The target is a PAS fold-4 domain-containing protein from Calditerrivibrio nitroreducens.

Target sequence: MLNSFKISKNIIDNLDYFLEVFRFFDFIGYNITVLDKDLKIIYSNWRDLDFVPEKNRIIGEKCYKVVRGLNDVCEDCWIDKFNNIYIKDVKFIKKSPVDGKFRDFTIIPIFDGDNIVGYVQLIKVCSEYVEYQKANKEYIALCSKCKKVRDKNEWMSFENYFLRLGLTFSHGLCPDCLKDLYPDYAEEILNRRKT

Starting minibinder sequence: EEEEIVYFSDSDDDDDGSDLEVYVEVHEEEKDGILIVKLTINLTVKAGVDLKKLRKALKKVKQLILDILDEDPNVYLEITFIFEVIDDD

Computed backbone of the complex, before any changes:
Amino acid sequence: MLNSFKISKNIIDNLDYFLEVFRFFDFIGYNITVLDKDLKIIYSNWRDLDFVPEKNRIIGEKCYKVVRGLNDVCEDCWIDKFNNIYIKDVKFIKKSPVDGKFRDFTIIPIFDGDNIVGYVQLIKVCSEYVEYQKANKEYIALCSKCKKVRDKNEWMSFENYFLRLGLTFSHGLCPDCLKDLYPDYAEEILNRRKT
Amino acid sequence: EEEEIVYFSDSDDDDDGSDLEVYVEVHEEEKDGILIVKLTINLTVKAGVDLKKLRKALKKVKQLILDILDEDPNVYLEITFIFEVIDDD
């Protein structure tokens, strides 16, 4: 749904105007969480964070403490992606280790000159299949001989790859294989499929 | 493909609108039998403008989205939101 969000400078200096816009993101179904440079929560609408008890939803606390109960940055945190400062935003899909849901993330750094002073985090709970398409993969790496998919340095079948993405399969026989395995019944079965 | 620009103004405001500008560019396309409506929401606010003006403008944008969804509930919305606060230096 949300394709892009562009932010002017000085979000902190104009927070009241940004808060009105942040309420609009709630209307379109997004979690919005604003972090400072130290990953402390400045603002959140807490949308789709039902596993976080309300008493633990503390402004000024570290996001990894509030969301995952950790004492240090998550191993898979996106923050290292901004080591290259020409990157204006980062988009990715991640499965939560806490509630198992897939989430579409958009992270937008807040700049003061050349320095990052914070981040806007936009998150929507999503279907695994939709987020696979939205991940905008340019290609899927295949072995040229056996056609296994490489994902995160693991080689797996296409079926296992799509199961990892949360898809399910219905298995059956194509018309050619049905004719080969069951020649006496293939025409009857194929005719039933046509109706 | 169709393109439409919808401008929003607050009828309760006697200002010329120079301190708040809201318009939505609407582009329709079909892909794989799915109607896609692409909205580019442009919102520019001069620092010092009344928050009630901004709130009313956003309410009108919300209503536009609801009207699109009511007309075709199977539409896929793509939203680009451009928000800028202009300081008076």

All structures and binding effects described here are inferred by computation, and none has been measured.

Does changing the binder by K62I/I79L compromise predicted recognition of the target?

Prediction: Yes, recognition is compromised relative to the starting design, which remains the template, the best design so far. On the binder's helix, I62 touches target F24 as well as F27, but binder I65 loses F27. On its fourth strand, L79 keeps the backbone hydrogen bonds to target M1, N3 and S4 while giving up packing against M1 and I28. Poorer nonpolar fit may be the cost, though either change could be responsible.

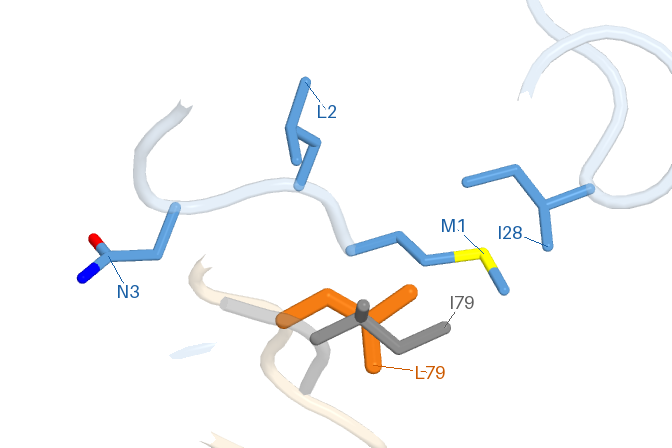
I79L beside target M1, L2, N3 and I28, with the old side chain gray, the new one orange and target residues blue. These views use one predicted model apiece and draw its polar contacts as dashes; the discussion ignores those that don't recur across predictions.

Is the A47L/V85F variant expected to bind more tightly than the template?

Prediction: No, less tightly. Loop residue L47 now rests against target Y17, but binder V45 and L54 lose that ring. On the fourth strand, F85 keeps target F18 and reaches N10, at the expense of N14, Y17 and a hydrogen bond to S8. The larger side chains may disturb the fit around Y17.

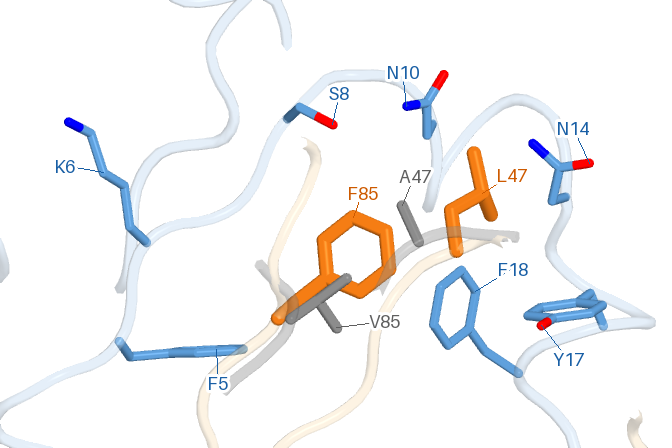
V85F and A47L near target N10, N14, Y17 and F18, with the old binder laid onto the new pose.

True or false: the L54A/F83Y variant is predicted to bind less tightly than the template.

Prediction: True, and no reliable binding arrangement emerges. In the template, helix residue L54 lies against target Y17 and E20, and strand residue F83 against Y17, F18 and V21. Alanine removes nonpolar bulk and tyrosine brings a hydroxyl to a greasy patch, so either could hurt.

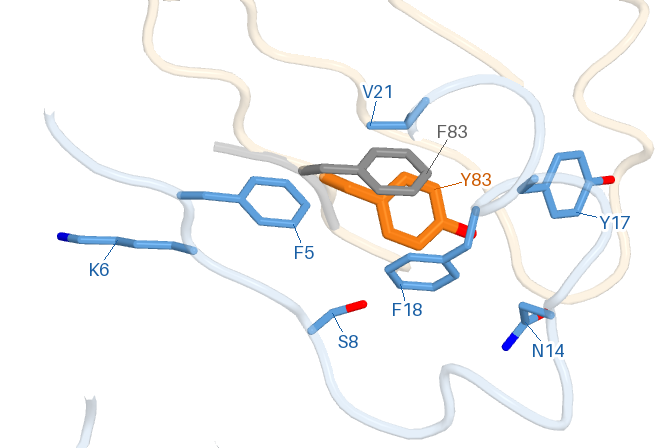
F83Y near target Y17, F18 and V21, with the variant laid onto the earlier design's pose.

What does D19S/V49G do to predicted affinity?

Prediction: It leaves affinity about unchanged, and neither change is kept. Both are in binder loops, and position 19 has no lasting target contact either way. G49 loses valine's packing against target Y17 but keeps the backbone hydrogen bond to it, suggesting that this side chain is dispensable.

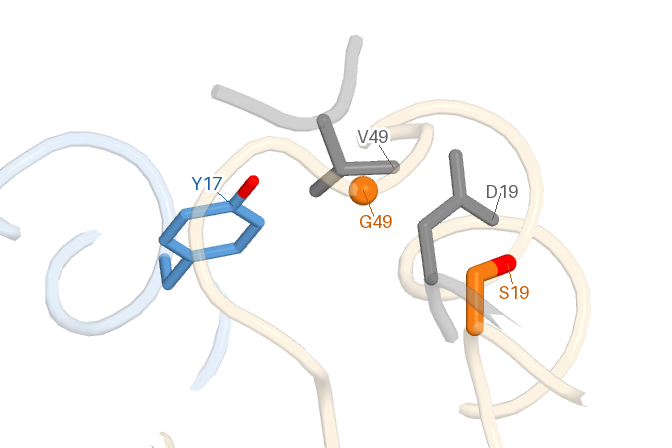
V49G and D19S, shown with target Y17.

How does Y76I/L77I stack up against the template on modelled binding?

Prediction: Roughly level, so the template stays. Both original residues, on the fourth strand, only graze target M1. I76 makes no steady contact, while I77 forms a backbone hydrogen bond with M1. Further along, binder I79 and F83 lose backbone bonds to target S4 and S8, respectively, perhaps offsetting that gain.

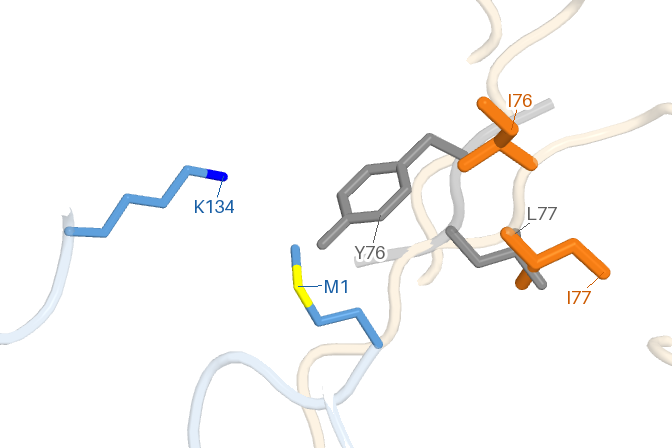
Y76I and L77I, shown with target M1 and K134.

Is D50A/K59D predicted to strengthen or weaken the complex?

Prediction: It strengthens the complex, and this design becomes the template. Neither loop position 50 nor helix position 59 contacts the target steadily, before or after. Elsewhere, binder F81 gains target F25, but it also did so in designs that fared worse. The contacts do not explain the improvement.

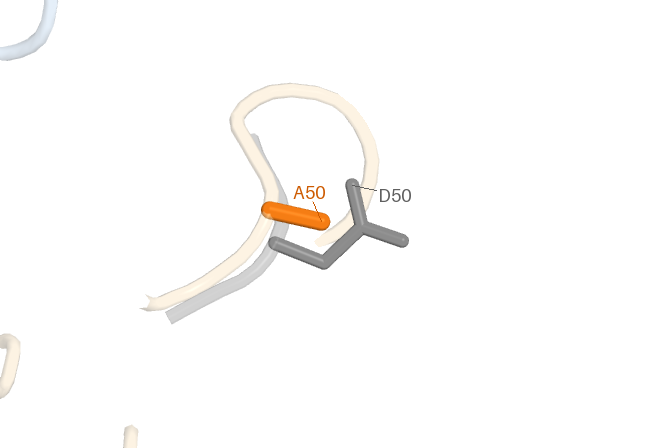
D50A, with no target residue close enough to be drawn.

Does I65G/F83N compromise predicted recognition?

Prediction: Yes, severely, and the binder cannot be placed with confidence. In the template, helix residue I65 covers target F24 and F27, while F83 meets target Y17, F18 and V21. Glycine removes a side chain and tends to destabilize helices, and polar asparagine is a poor match for a hydrophobic surface. Either could account for the loss.

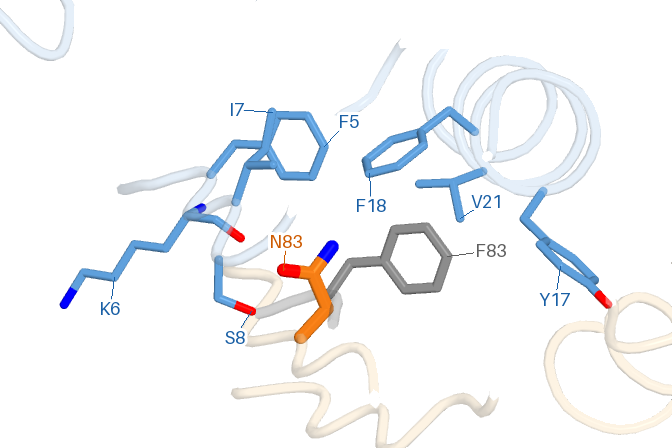
F83N near target Y17, F18 and V21, with the variant laid onto the earlier design's pose.

Is the L51A/V85I variant expected to bind more tightly than the template?

Prediction: Yes, more tightly, and both changes carry forward. On the helix, A51 still touches target D16 and Y17 despite its smaller size. I85 keeps target N14 and Y17, adds K9 and restores a backbone hydrogen bond to S8. Binder K46 also gains a backbone bond to Y17. The pair may let helix and strand settle more closely around that tyrosine.

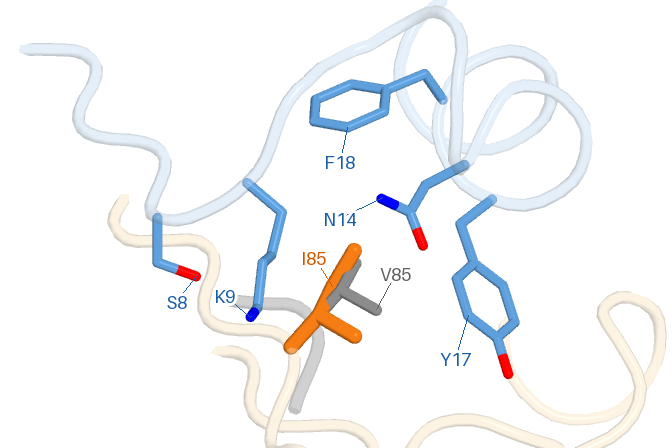
V85I among target S8, K9, N14, Y17 and F18.

True or false: the K62A/F83L variant is predicted to bind less tightly than the template.

Prediction: False; it binds more tightly and becomes the template. Position 62 trades target F27 for F24, and binder I65 gains target I28. L83 keeps its backbone bonds to target K6 and S8 and its contact with I7, but no longer lies against Y17, F18 or V21. The ring at 83 therefore seems unnecessary. A small residue at 62 may seat the helix better, although neither change is tested alone.

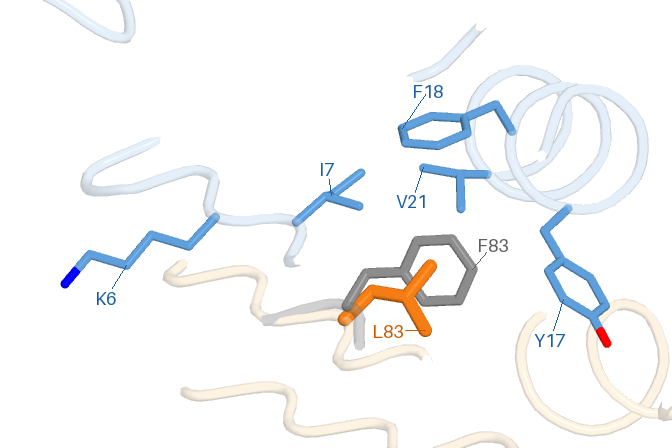
F83L, shown with target K6, I7, Y17, F18 and V21.

What does A51K/L83V do to predicted affinity?

Prediction: It lowers affinity sharply. K51 touches target D16, but forms no salt bridge and loses Y17. Binder V45 loses that ring too, and K46 and V49 lose their backbone bonds to it. V83 shifts from target I7 to F5 and F18 and drops its bond to S8. Disruption around Y17, of the strand pairing, or of both is a plausible cause.

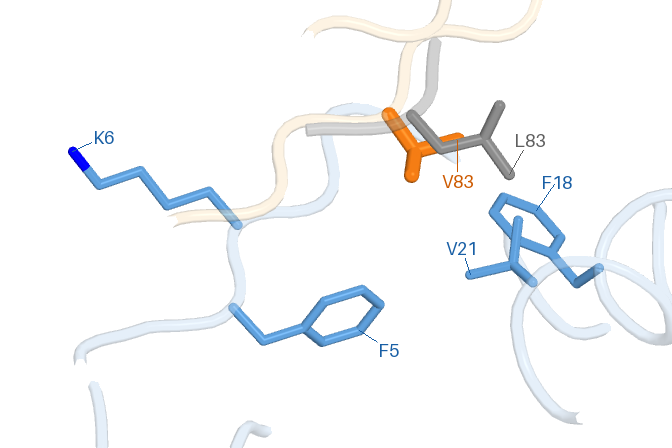
L83V near target F5, K6, F18 and V21, with the old binder laid onto the new pose.

How does L58V/E78K stack up against the template on modelled binding?

Prediction: Far behind it. L58 reaches from the helix to target E20, V21 and F24, whereas the shorter V58 keeps only F24. Binder A62 and I65 also lose target F24 and I28, respectively. On the strand, E78 scarcely met the target, and K78 now touches its N3. A loosened helix interface is a likely explanation, though the charge reversal may contribute.

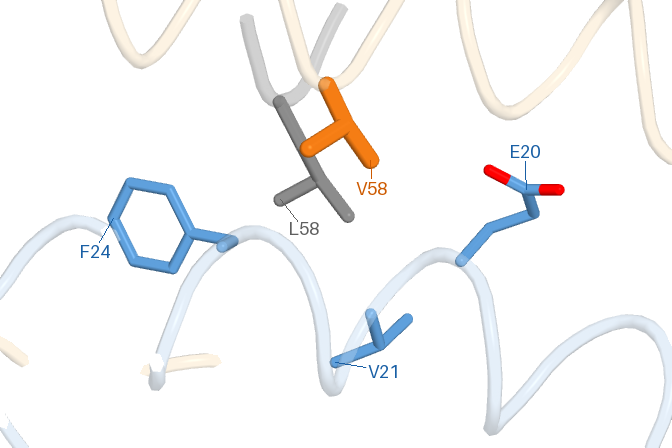
L58V beside target E20, V21 and F24.

Is L58I/F81M predicted to strengthen or weaken the complex?

Prediction: It weakens the complex greatly. I58 retains leucine's partners, target E20, V21 and F24. On the strand, M81 still meets target F5, F24 and F25, but loses V21 and the backbone bond to K6. Flexible methionine may fill this aromatic cluster less well than phenylalanine. Isoleucine could also share the blame since, like valine, it branches near the backbone and suits a helix less than leucine does.

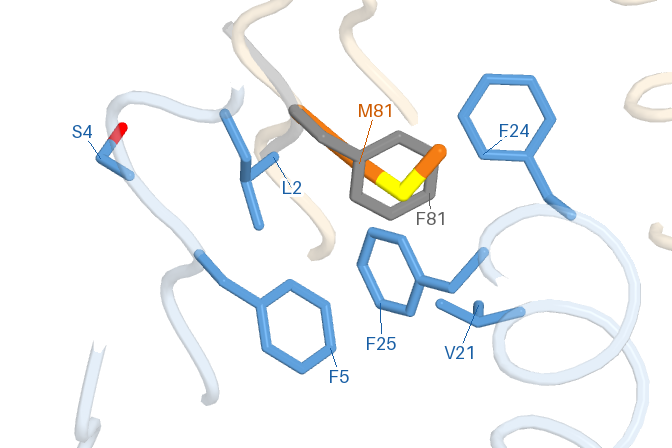
F81M near target F5, V21, F24 and F25, with the old binder laid onto the new pose.

Does L54E/L77A compromise predicted recognition?

Prediction: Yes, badly, leaving no dependable model of the complex. In the template, L54 rests against target Y17, and L77 pairs its backbone with target M1. Glutamate would bring negative charge near target D16 and E20. Alanine could still make the backbone bond, but might support the strand less well. Their effects cannot be separated.

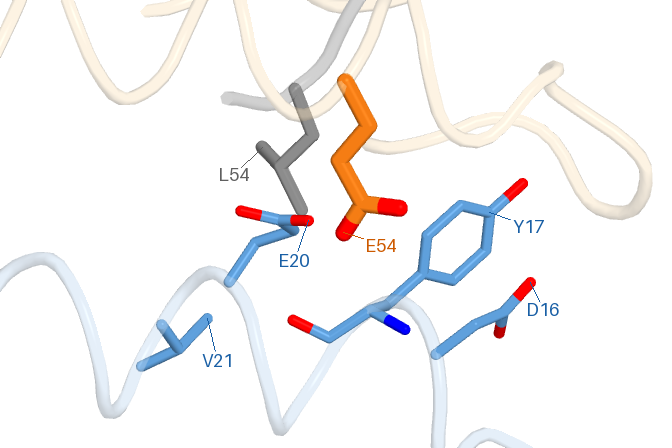
L54E near target D16, Y17, E20 and V21, with the variant laid onto the earlier design's pose.

Is the L77N/I85K variant expected to bind more tightly than the template?

Prediction: No, far less tightly, and its position on the target is uncertain. The changes affect both ends of the pairing strand, where L77 bonds to target M1 and I85 lies against target K9, N14 and Y17. Asparagine favors strands less than leucine does, and lysine could be repelled by K9, but these remain guesses without a reliable structure.

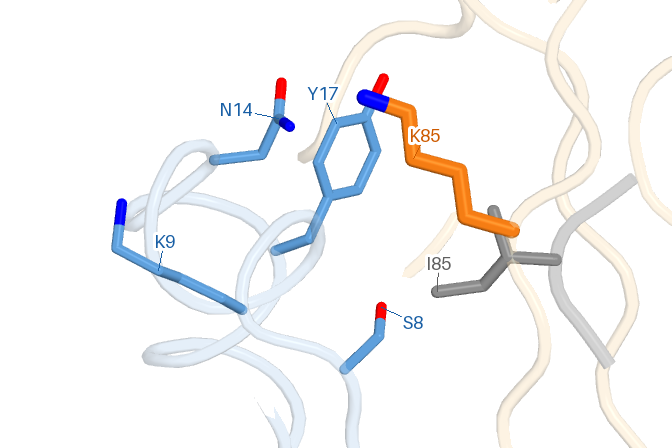
I85K, shown with target S8, K9, N14 and Y17.

True or false: the V49A/I79Y variant is predicted to bind less tightly than the template.

Prediction: False; binding is roughly equal, and the template is retained. Like glycine earlier, A49 preserves the backbone bond to target Y17. Y79 keeps target L2 and extends to I28 and Y30, but loses the backbone bond to S4. There appears to be room for a ring here, without a net benefit.

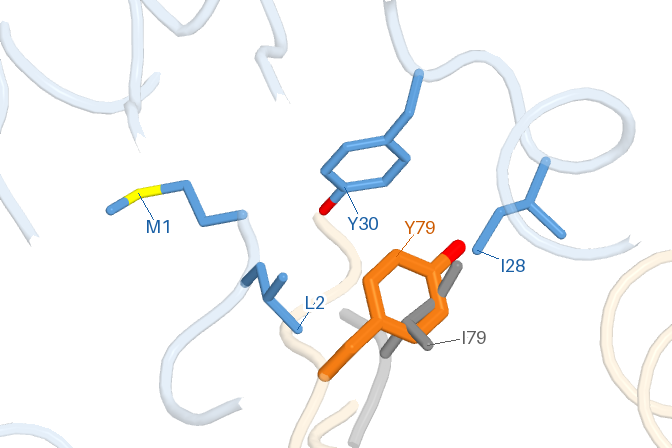
I79Y among target M1, L2, I28 and Y30.

What does A62W/E78I do to predicted affinity?

Prediction: It lowers affinity substantially. W62 spreads across target F24, F27 and I28, while binder L58 loses F24 and I65 loses I28. Tryptophan may gain its contacts by displacing its helix neighbors. Position 78 is also suspect: as with lysine there, I78 touches target N3 and binder Y76 loses target Y129.

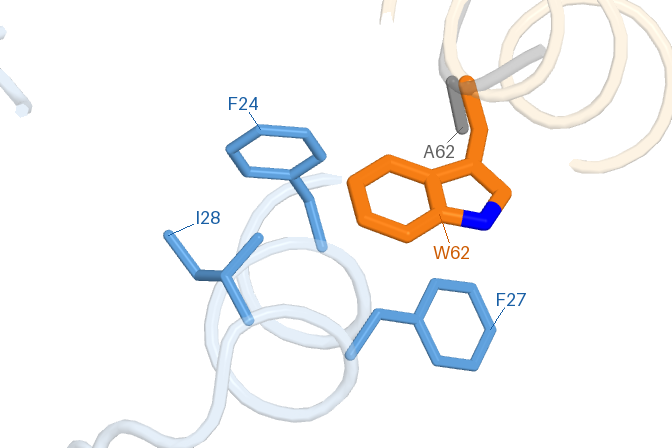
A62W near target F24, F27 and I28, with the old binder laid onto the new pose.

The best design overall is the last template, carrying D50A/L51A/K59D/K62A/F83L/V85I. It is predicted to bind far better than the starting design, with a confidently modelled interface.

Final sequence: EEEEIVYFSDSDDDDDGSDLEVYVEVHEEEKDGILIVKLTINLTVKAGVAAKKLRKALDKVAQLILDILDEDPNVYLEITFILEIIDDD

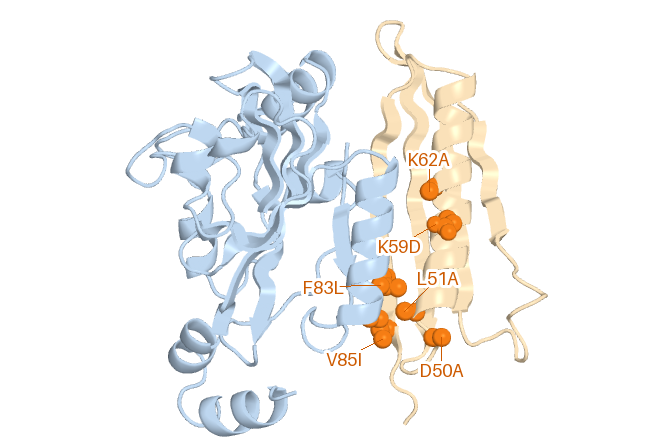
The final complex, with the target pale blue, the binder pale orange and side chains that differ from the start as orange spheres.

The predictions favor a binder that pairs a strand with the target's first residues and lays a helix across its hydrophobic face. On the strand, binder positions 77, 79, 81 and 83 make backbone bonds along target M1 to S8. The favored side chains are nonpolar: leucine or isoleucine at 77, phenylalanine at 81 among target F5, V21, F24 and F25, leucine at 83 and isoleucine at 85. Position 79 accommodates isoleucine or tyrosine.

On the binder's helix, the predictions favor leucine at 54 against target Y17, leucine at 58 against V21 and F24, isoleucine at 65 against F24 and I28, and small alanines at 51 and 62. In the final model, binder R55, D59 and D87 form salt bridges with target E20, R23 and K9, respectively. Backbone bonds from binder 46, 48 and 49 hold target Y17, and the side chain at 49 matters little.

Because the changes came in pairs, the cautions apply to no single residue with certainty. The predictions argue against polar or charged side chains at binder 54, 77, 83 and 85, bulk at 62, a ring at 85, and replacing L58, I65, E78 or F81.